Substitutions in a minibinder against the toxin RelE

The target is the bacterial addiction module toxin RelE: MPDEVKRPLGYGLRLAQKGERAPDAKTLKGYDGAVELIEDHDGDSYRAVYTTRIDSAVYVLHCFQKKSTNGIAIPKHDKTTIESRLKDARRDAEDQRSASKSKGH

The starting binder has 70 residues: QGKPFAMVLFVGKQLTLKVQEFLLEIRFENPNITFRQMLEKIEEIMKTAPPKYLDGYRRVYERYKKPEAN

This is the structural model for those sequences.
């Protein structure tokens, strides 16, 4: 993955950790609490899908490349992955909330 | 091999940009990475990472590592 793609995607994730949103982030309709960052480079579209902040965490659900000729829709395979990992992220956040209460710092 | 669990976690304190770029690249290059494979990659980078990034890598490592919880 080119540095010209990697850095903006990483910065967008840093903003998400602060509770902010990168200017090019888009809410995914039908996936409550999921946001997509998109970076175009040399005719390719690099996508990172992540959760909005859940307690002290932001979960990156999926990263994939999409050719500019594939249209705008997310492929079914990638949608299935995002859905599965969103469920896992919500479960993990709940488990972490319980663990944090008993562990302290 | 176990079931894939490919998540990048924010852990309490803000990760540095370099740590986030590393994790993002792992996920992009390894879309079906498992917990164990992710831990192995983090262990590897921690061997050579500058000291200022070790705390961030360690926090992510510890979050993935906690298999002892029931």
């Amino acid at each position: 993955m080119p540095d010209e793609v990697k850095r903006p995607l990483g910065y967008g994730l840093r903003l998400a950790q602060k509770g902010e949103r990168a200017p090019d982030a888009k809410t995914l309709k039908g996936y409550d609490g999921a946001v997509e960052l998109i970076e175009d480079h040399d005719g390719d579209s690099y996508r990172a899908v992540y959760t909005t902040r859940i307690d002290s965490a932001v979960y990156v659900l999926h990263c994939f490349q999409k050719k500019s000729t594939n249209g705008i829709a997310i492929p079914k395979h990638d949608k299935t992955t995002i859905e599965s990992r969103l469920k896992d992220a919500r479960r993990d956040a709940e488990d972490q909330r319980s663990a944090s209460k008993s562990k302290g710092h | 091999q176990g079931k894939p669990f490919a998540m990048v976690l924010f852990v309490g304190k803000q990760l540095t940009l370099k740590v986030q770029e590393f994790l993002l690249e792992i996920r992009f290059e390894n879309p079906n990475i498992t917990f164990r494979q992710m831990l192995e990659k983090i262990e590897e980078i921690m061997k050579t990472a500058p000291p200022k990034y070790l705390d961030g890598y360690r926090r992510v490592y510890e979050r993935y590592k906690k298999p002892e919880a029931n």

The site on RelE is a beta sheet flanked by helices. The binder's first helix lies against the target's K6, L9 and L13 and reaches the sheet around V60 and C63, while its third helix meets target D92 and Q96. Every structure and outcome here reflects a computed picture of the interface rather than an experiment.

Each design is made from, and compared with, the parent sequence, meaning the best one so far. Residues belong to the binder unless assigned to the target.

1. Q: M7 and F10, in the first strand, lightly touch target Y59 and V60, and target Q17 and S56, respectively. What follows from M to L at position 7 and F to E at position 10? A: The design ranks lower. It cannot be placed reliably on RelE, so no contacts show which substitution is responsible.

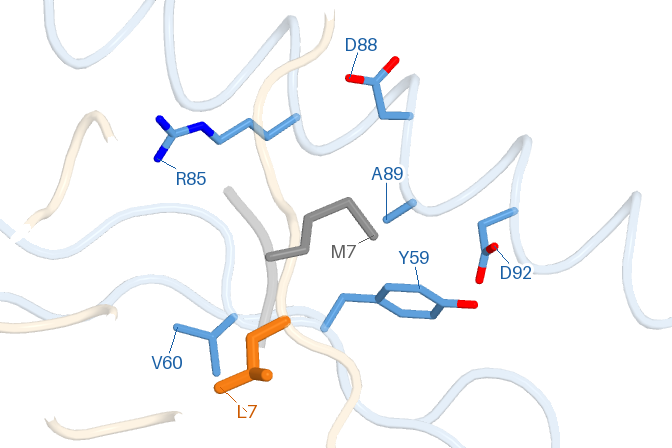
M to L at position 7 is shown near target Y59 and V60, with the old side chain gray, the new one orange and target residues blue. Throughout, dashed lines are the polar contacts of just the one model drawn; the description keeps to bonds found in a majority of the models.

2. Q: F5 grazes target D88, and E29 grazes target M1. What about F to P at position 5 with E to V at position 29? A: Predicted binding is about the same, and the parent sequence stays. Neither new residue holds a lasting contact, suggesting that the old ones contribute little.

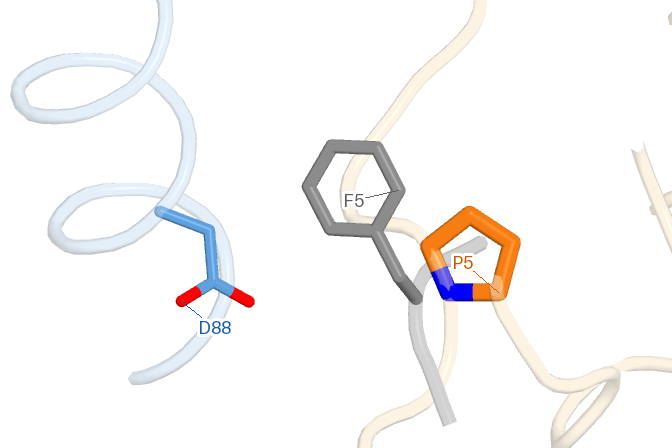
F to P at position 5 is shown beside target D88.

3. Q: Loop residue G12 has no regular partner, while L24 in the first helix rests on target L9 and L13. How do G to I at position 12 and L to Y at position 24 fare? A: The modelled interaction gets weaker, with no dependable placement. Tyrosine may be too bulky for this hydrophobic patch, or the loop may need glycine's flexibility.

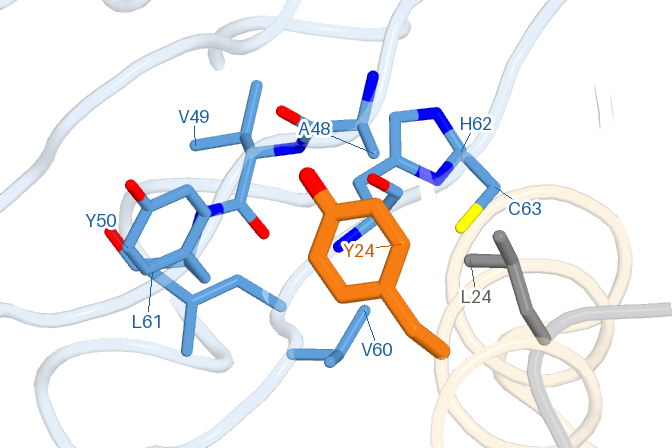
L to Y at position 24 is overlaid on the parent's pose, with target V60, L61 and C63.

4. Q: E21 lies against target K6 and R7, and R63 forms a salt bridge with target D92. What happens with E to W at position 21 and R to V at position 63? A: The pair is predicted to weaken binding, and the binder's position becomes uncertain. Each substitution removes a charge that complements the nearby target surface, so either could matter.

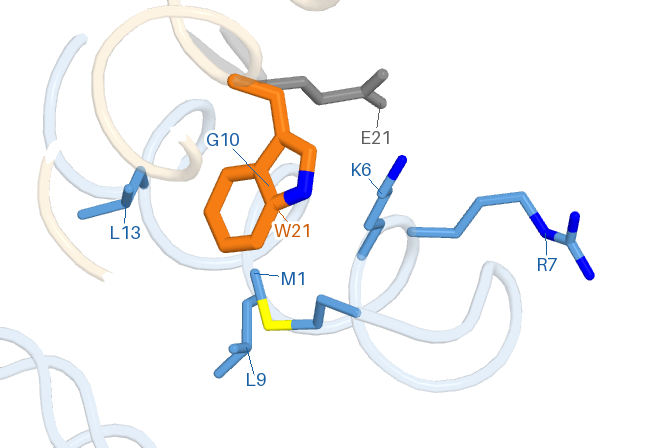
E to W at position 21 is shown near target K6 and R7.

5. Q: L15 brushes target Q17, and F28 nestles among target M1, Y46, C63, F64 and Q65. What do L to Y at position 15 and F to V at position 28 do? A: The design ranks lower and has no clear binding arrangement. Valine probably cannot fill the ring's space, although the loop substitution may also contribute.

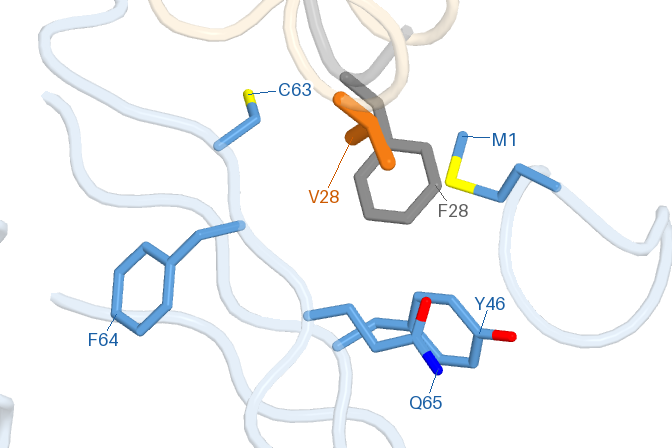
F to V at position 28 is shown among target M1, Y46, C63 and F64.

6. Q: Strand residue V8 skims target V58 and Y59, and loop residue T16 has no stable contact. What about V to P at position 8 with T to P at position 16? A: The modelled interaction gets stronger, and this becomes the parent sequence. P8 sits against target Y59 and P16 grazes target R14, although L17 loses its packing with target G10, and Q20 with target R14. Proline suits an aromatic neighbor, and either proline may steady the backbone.

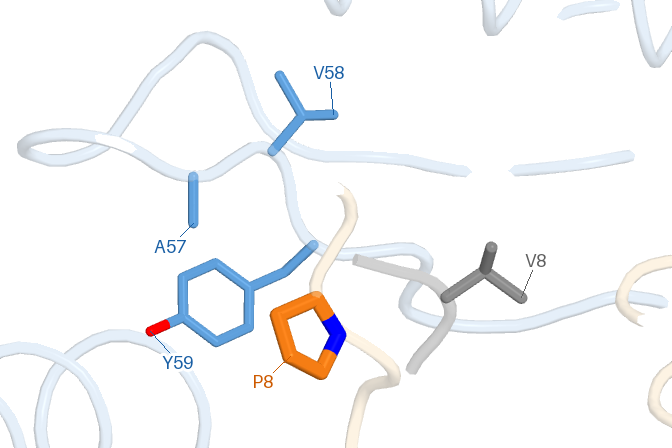
V to P at position 8 is shown by target V58 and Y59, with the old binder overlaid on the new pose.

7. Q: F10 lightly touches target Q17, S56 and A57, while P67 in the third helix has no regular partner. What follows from F to E at position 10 and P to I at position 67? A: The design ranks higher, and both substitutions carry forward. The backbones of E10 and G12 hydrogen-bond to target Q17, I67 grazes target D92, and P4 and A6 gain contacts with target D88 and R85, respectively. Removing proline may improve the helix. E10 also appears in the lower-ranked design 1, so its context seems to matter.

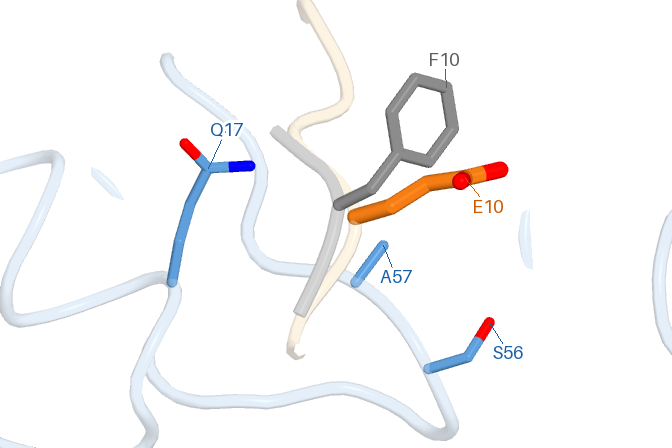
F to E at position 10 is shown near target Q17, S56 and A57.

8. Q: Q14 contacts target Q17 and K18. R27 lies on target V60 and C63, near R85, and hydrogen-bonds to the target backbone at V60 and L61. How do Q to P at position 14 and R to M at position 27 fare? A: They are predicted to strengthen binding and join the parent sequence. P14 still meets target Q17, M27 keeps the packing without the hydrogen bonds, and A6 shifts to target L61. Methionine plausibly suits this nonpolar patch while ending repulsion from target R85, though P14 may share the credit.

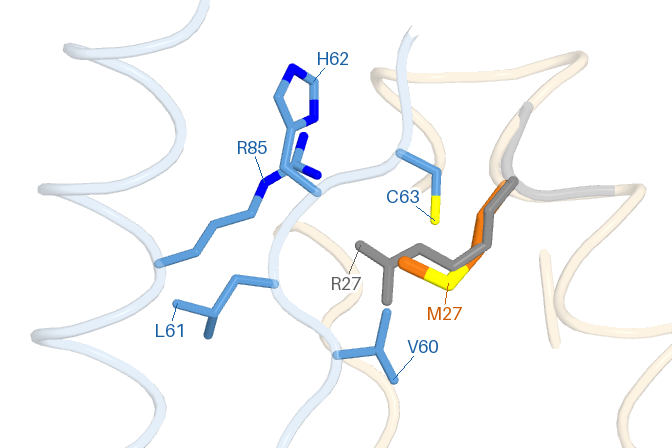
R to M at position 27 is shown with target V60, C63 and R85.

9. Q: P8 rests on target Y59, and I67 now rests on target D92. What happens with P to H at position 8 and I to V at position 67? A: The design ranks lower. H8 reaches target A57 as well as Y59, but V67 only skims target D92, and L9 loses target V60. The shorter valine or a less settled strand could explain the drop.

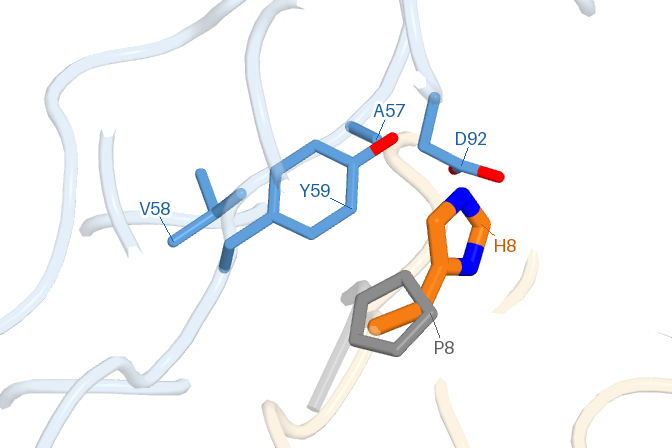
P to H at position 8 is shown beside target A57 and Y59.

10. Q: The binder's L9 sits among target L13, Q17, V58 and V60, pairing backbones with V58, and L24 meets target L9 and L13. What about L to K at both positions 9 and 24? A: The modelled interaction gets much weaker, and no reliable placement remains. The likely cost is burying charges against a largely hydrophobic surface.

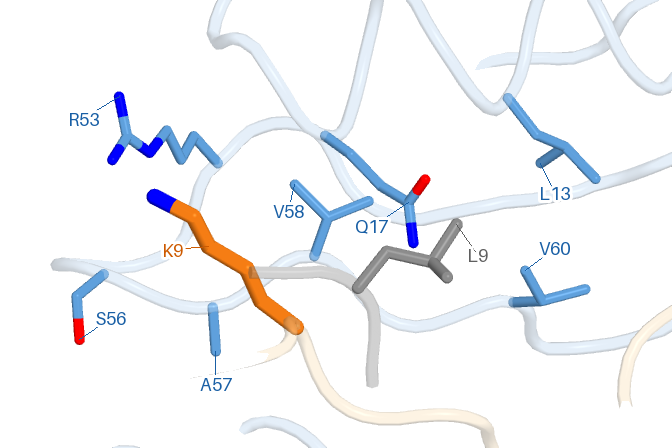
L to K at position 9 is shown among target L13, Q17, V58 and V60.

11. Q: L17 leans on target R14, and F35 in the second helix has no lasting target contact. What do L to E at position 17 and F to N at position 35 do? A: The design ranks far lower. E17 only brushes target R14, and N35 gains no partner. So small a contact change hardly explains the result; F35 may support the binder's own fold.

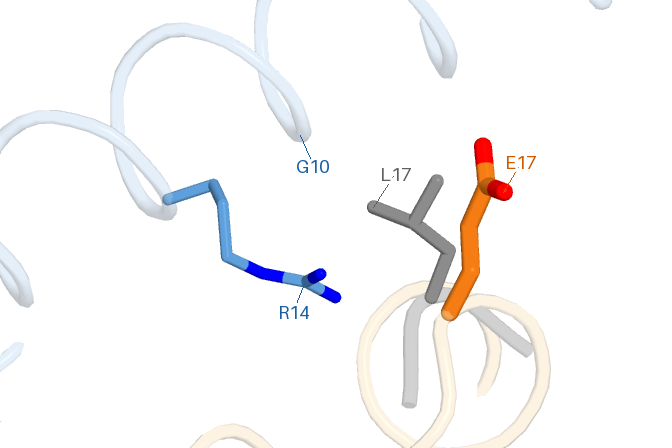
L to E at position 17 is shown near target G10 and R14.

12. Q: M27 covers target V60 and C63, and F28 contacts target M1, L9, Y46, R47, C63 and F64. What follows from M to Y at position 27 and F to E at position 28? A: The pair is predicted to weaken binding greatly. The binder sits differently, with Y27 on target V60 and E28 over by target G10. A carboxylate probably cannot replace the enclosed ring, and tyrosine may add crowding.

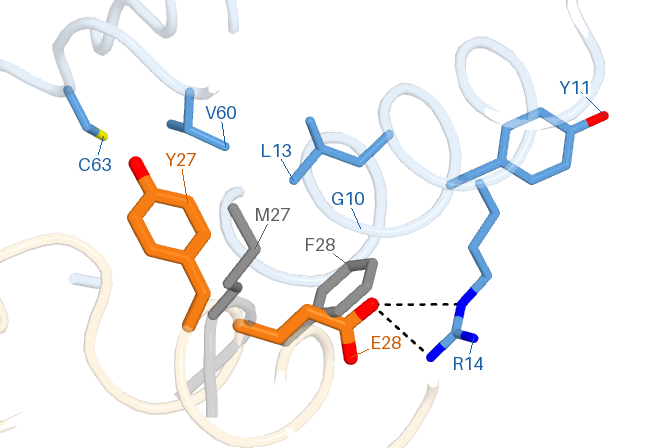
M to Y at position 27 and F to E at position 28 are shown with target G10, V60 and C63, the old binder overlaid on the new pose.

13. Q: R63 pairs its charge with target D92 and lies along target Q96. How does R to Y at position 63 fare alone? A: The modelled interaction gets weaker. Y63 merely grazes target A57, and a new salt bridge from K3 to target D92 apparently does not compensate. This isolated substitution points to the value of arginine's charge and reach.

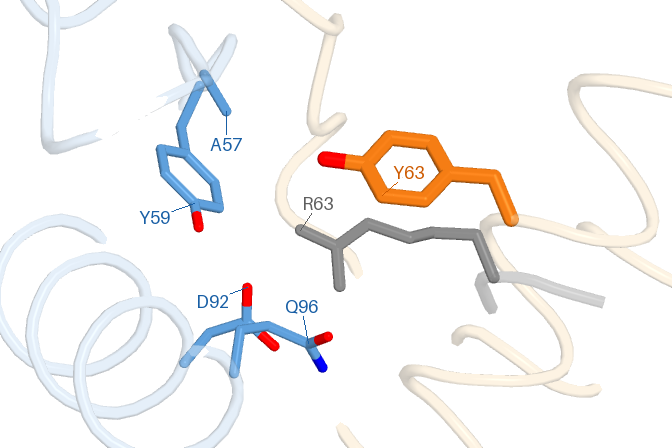
R to Y at position 63 is shown with target A57, D92 and Q96.

14. Q: P4 contacts target R85, and R63 engages target D92 and Q96. What about P to L at position 4 with R to L at position 63? A: This design ranks lower. L4 only skims target R85, and L63 has no regular partner. Losing the salt bridge is again a likely cause, though L4 may add to it.

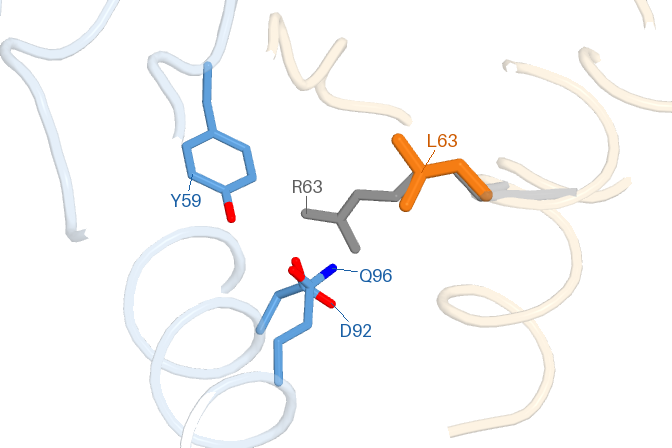
R to L at position 63 is shown near target Y59, D92 and Q96.

15. Q: F5 brushes target L61 and R85, and P16 brushes target R14. What happens with F to W at position 5 and P to Q at position 16? A: Predicted binding is much weaker. W5 makes a backbone hydrogen bond to target R85, while A6 trades target L61 for A89. The larger ring may shift its loop, or glutamine may loosen the other loop, but the contacts leave the size of the drop unexplained.

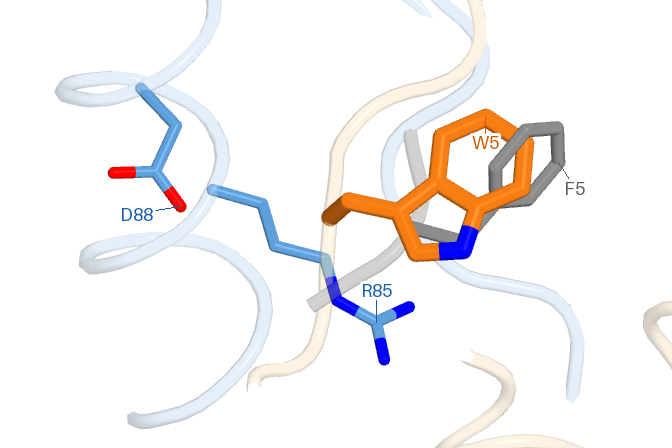
F to W at position 5 is shown beside target R85 and D88.

16. Q: F5 lightly touches target L61 and R85, and its loop neighbor A6 rests on target L61. What do F to P at position 5 and A to L at position 6 do? A: The design ranks far lower. P5 meets target R85, and L6 reaches target Y59, R85, D88 and A89 but loses L61. Since P5 is tolerated in design 2, leucine's shape is a suspect, although the parent sequence has changed since then.

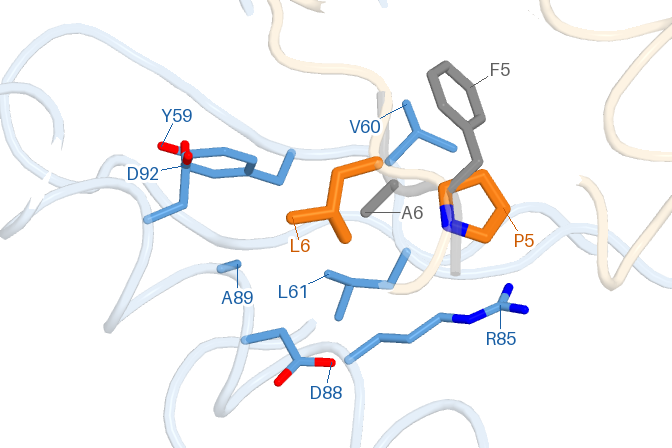
F to P at position 5 and A to L at position 6 are shown with target Y59, L61, R85 and A89.

17. Q: A6 offers only a methyl group to target L61. What follows from A to I at position 6 alone? A: It is predicted to strengthen binding and enters the parent sequence. I6 keeps target L61 and adds Y59, R85, D88 and A89, while E10 gains a hydrogen bond to target S56. Isoleucine branches closer to the backbone than leucine, which may let it fill the gap between the target's sheet and helix without leaving L61.

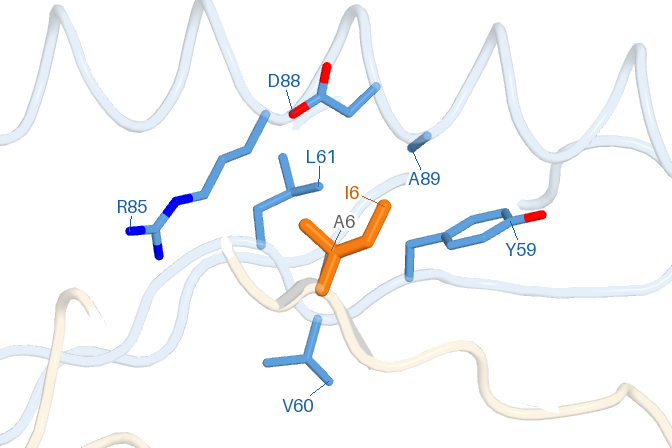
A to I at position 6 is shown among target Y59, L61, R85, D88 and A89.

18. Q: V11 contacts target R53, S56 and A57, pairing backbones with S56, and N70 grazes target D95. How do V to L at position 11 and N to Q at position 70 fare? A: The ranking is essentially unchanged, and neither is kept. L11 retains those contacts and adds target Q17, while Q70 skims target D92, D95 and Q96. These conservative substitutions seem to alter little that matters.

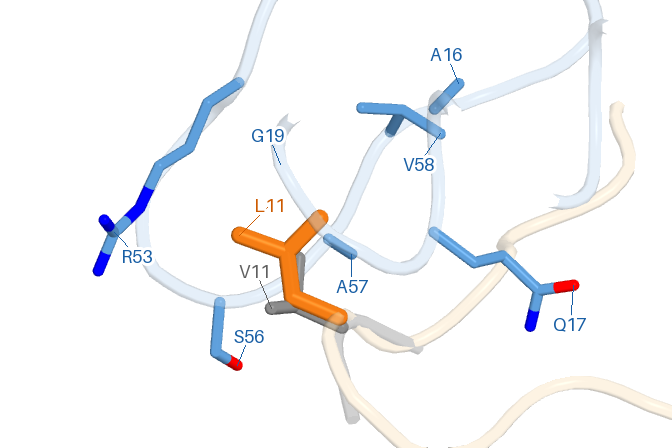
V to L at position 11 is shown near target Q17, R53, S56 and A57.

19. Q: L17 lies against target R14. What does L to E at position 17 do alone? A: The modelled interaction stays about level, and the parent sequence stands. E17 touches target R14 only lightly, so leucine's packing appears dispensable. This suggests that F to N at position 35 drives the drop in design 11, although that design lacks I6.

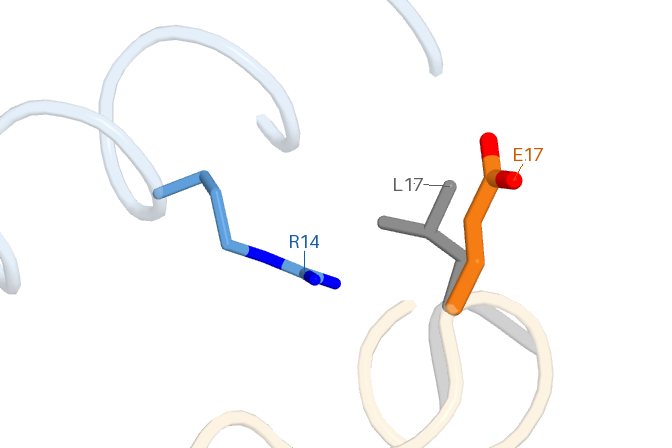
L to E at position 17 is shown beside target R14.

The best overall is design 17, which ranks far above the start and has a confidently predicted interface. It carries I6, P8, E10, P14, P16, M27 and I67: QGKPFIMPLEVGKPLPLKVQEFLLEIMFENPNITFRQMLEKIEEIMKTAPPKYLDGYRRVYERYKKIEAN

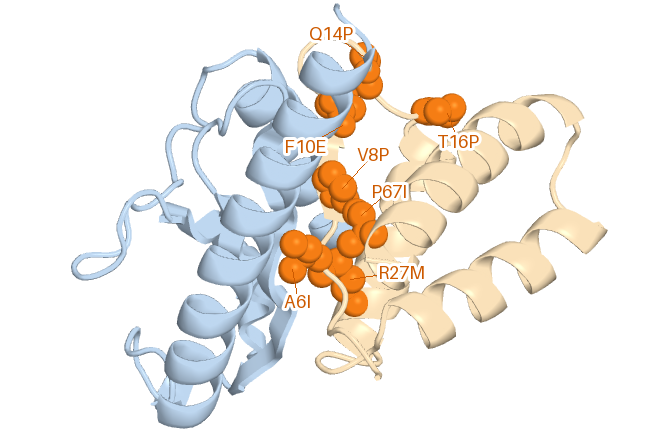
The whole final complex is shown with the target pale blue, the binder pale orange and the side chains that differ from the start as orange spheres.

The predictions favor a binder that extends RelE's sheet, with backbone hydrogen bonds from M7, L9 and V11 to target V60, V58 and S56. Along this stretch they favor isoleucine at position 6, between target L61 and the helix bearing R85, and a hydrophobic leucine at position 9. P8, E10, P14, P16 and I67 belong to favored pairs, though none is tested alone.

On the first helix, the predictions favor leucine at position 24 against target L13, uncharged methionine at position 27 over target V60 and C63, and an aromatic ring at position 28 beside target Y46 and F64. Complementary charges border these contacts, with E21 and E25 near target K6, and R63 paired with target D92.

The computed rankings argue against putting charges into the hydrophobic contacts, shrinking F28, replacing R63 and, probably, making F35 polar. Positions 11, 17 and 70 look more tolerant. Extra contacts alone are a poor guide, since several designs gain them and still rank lower.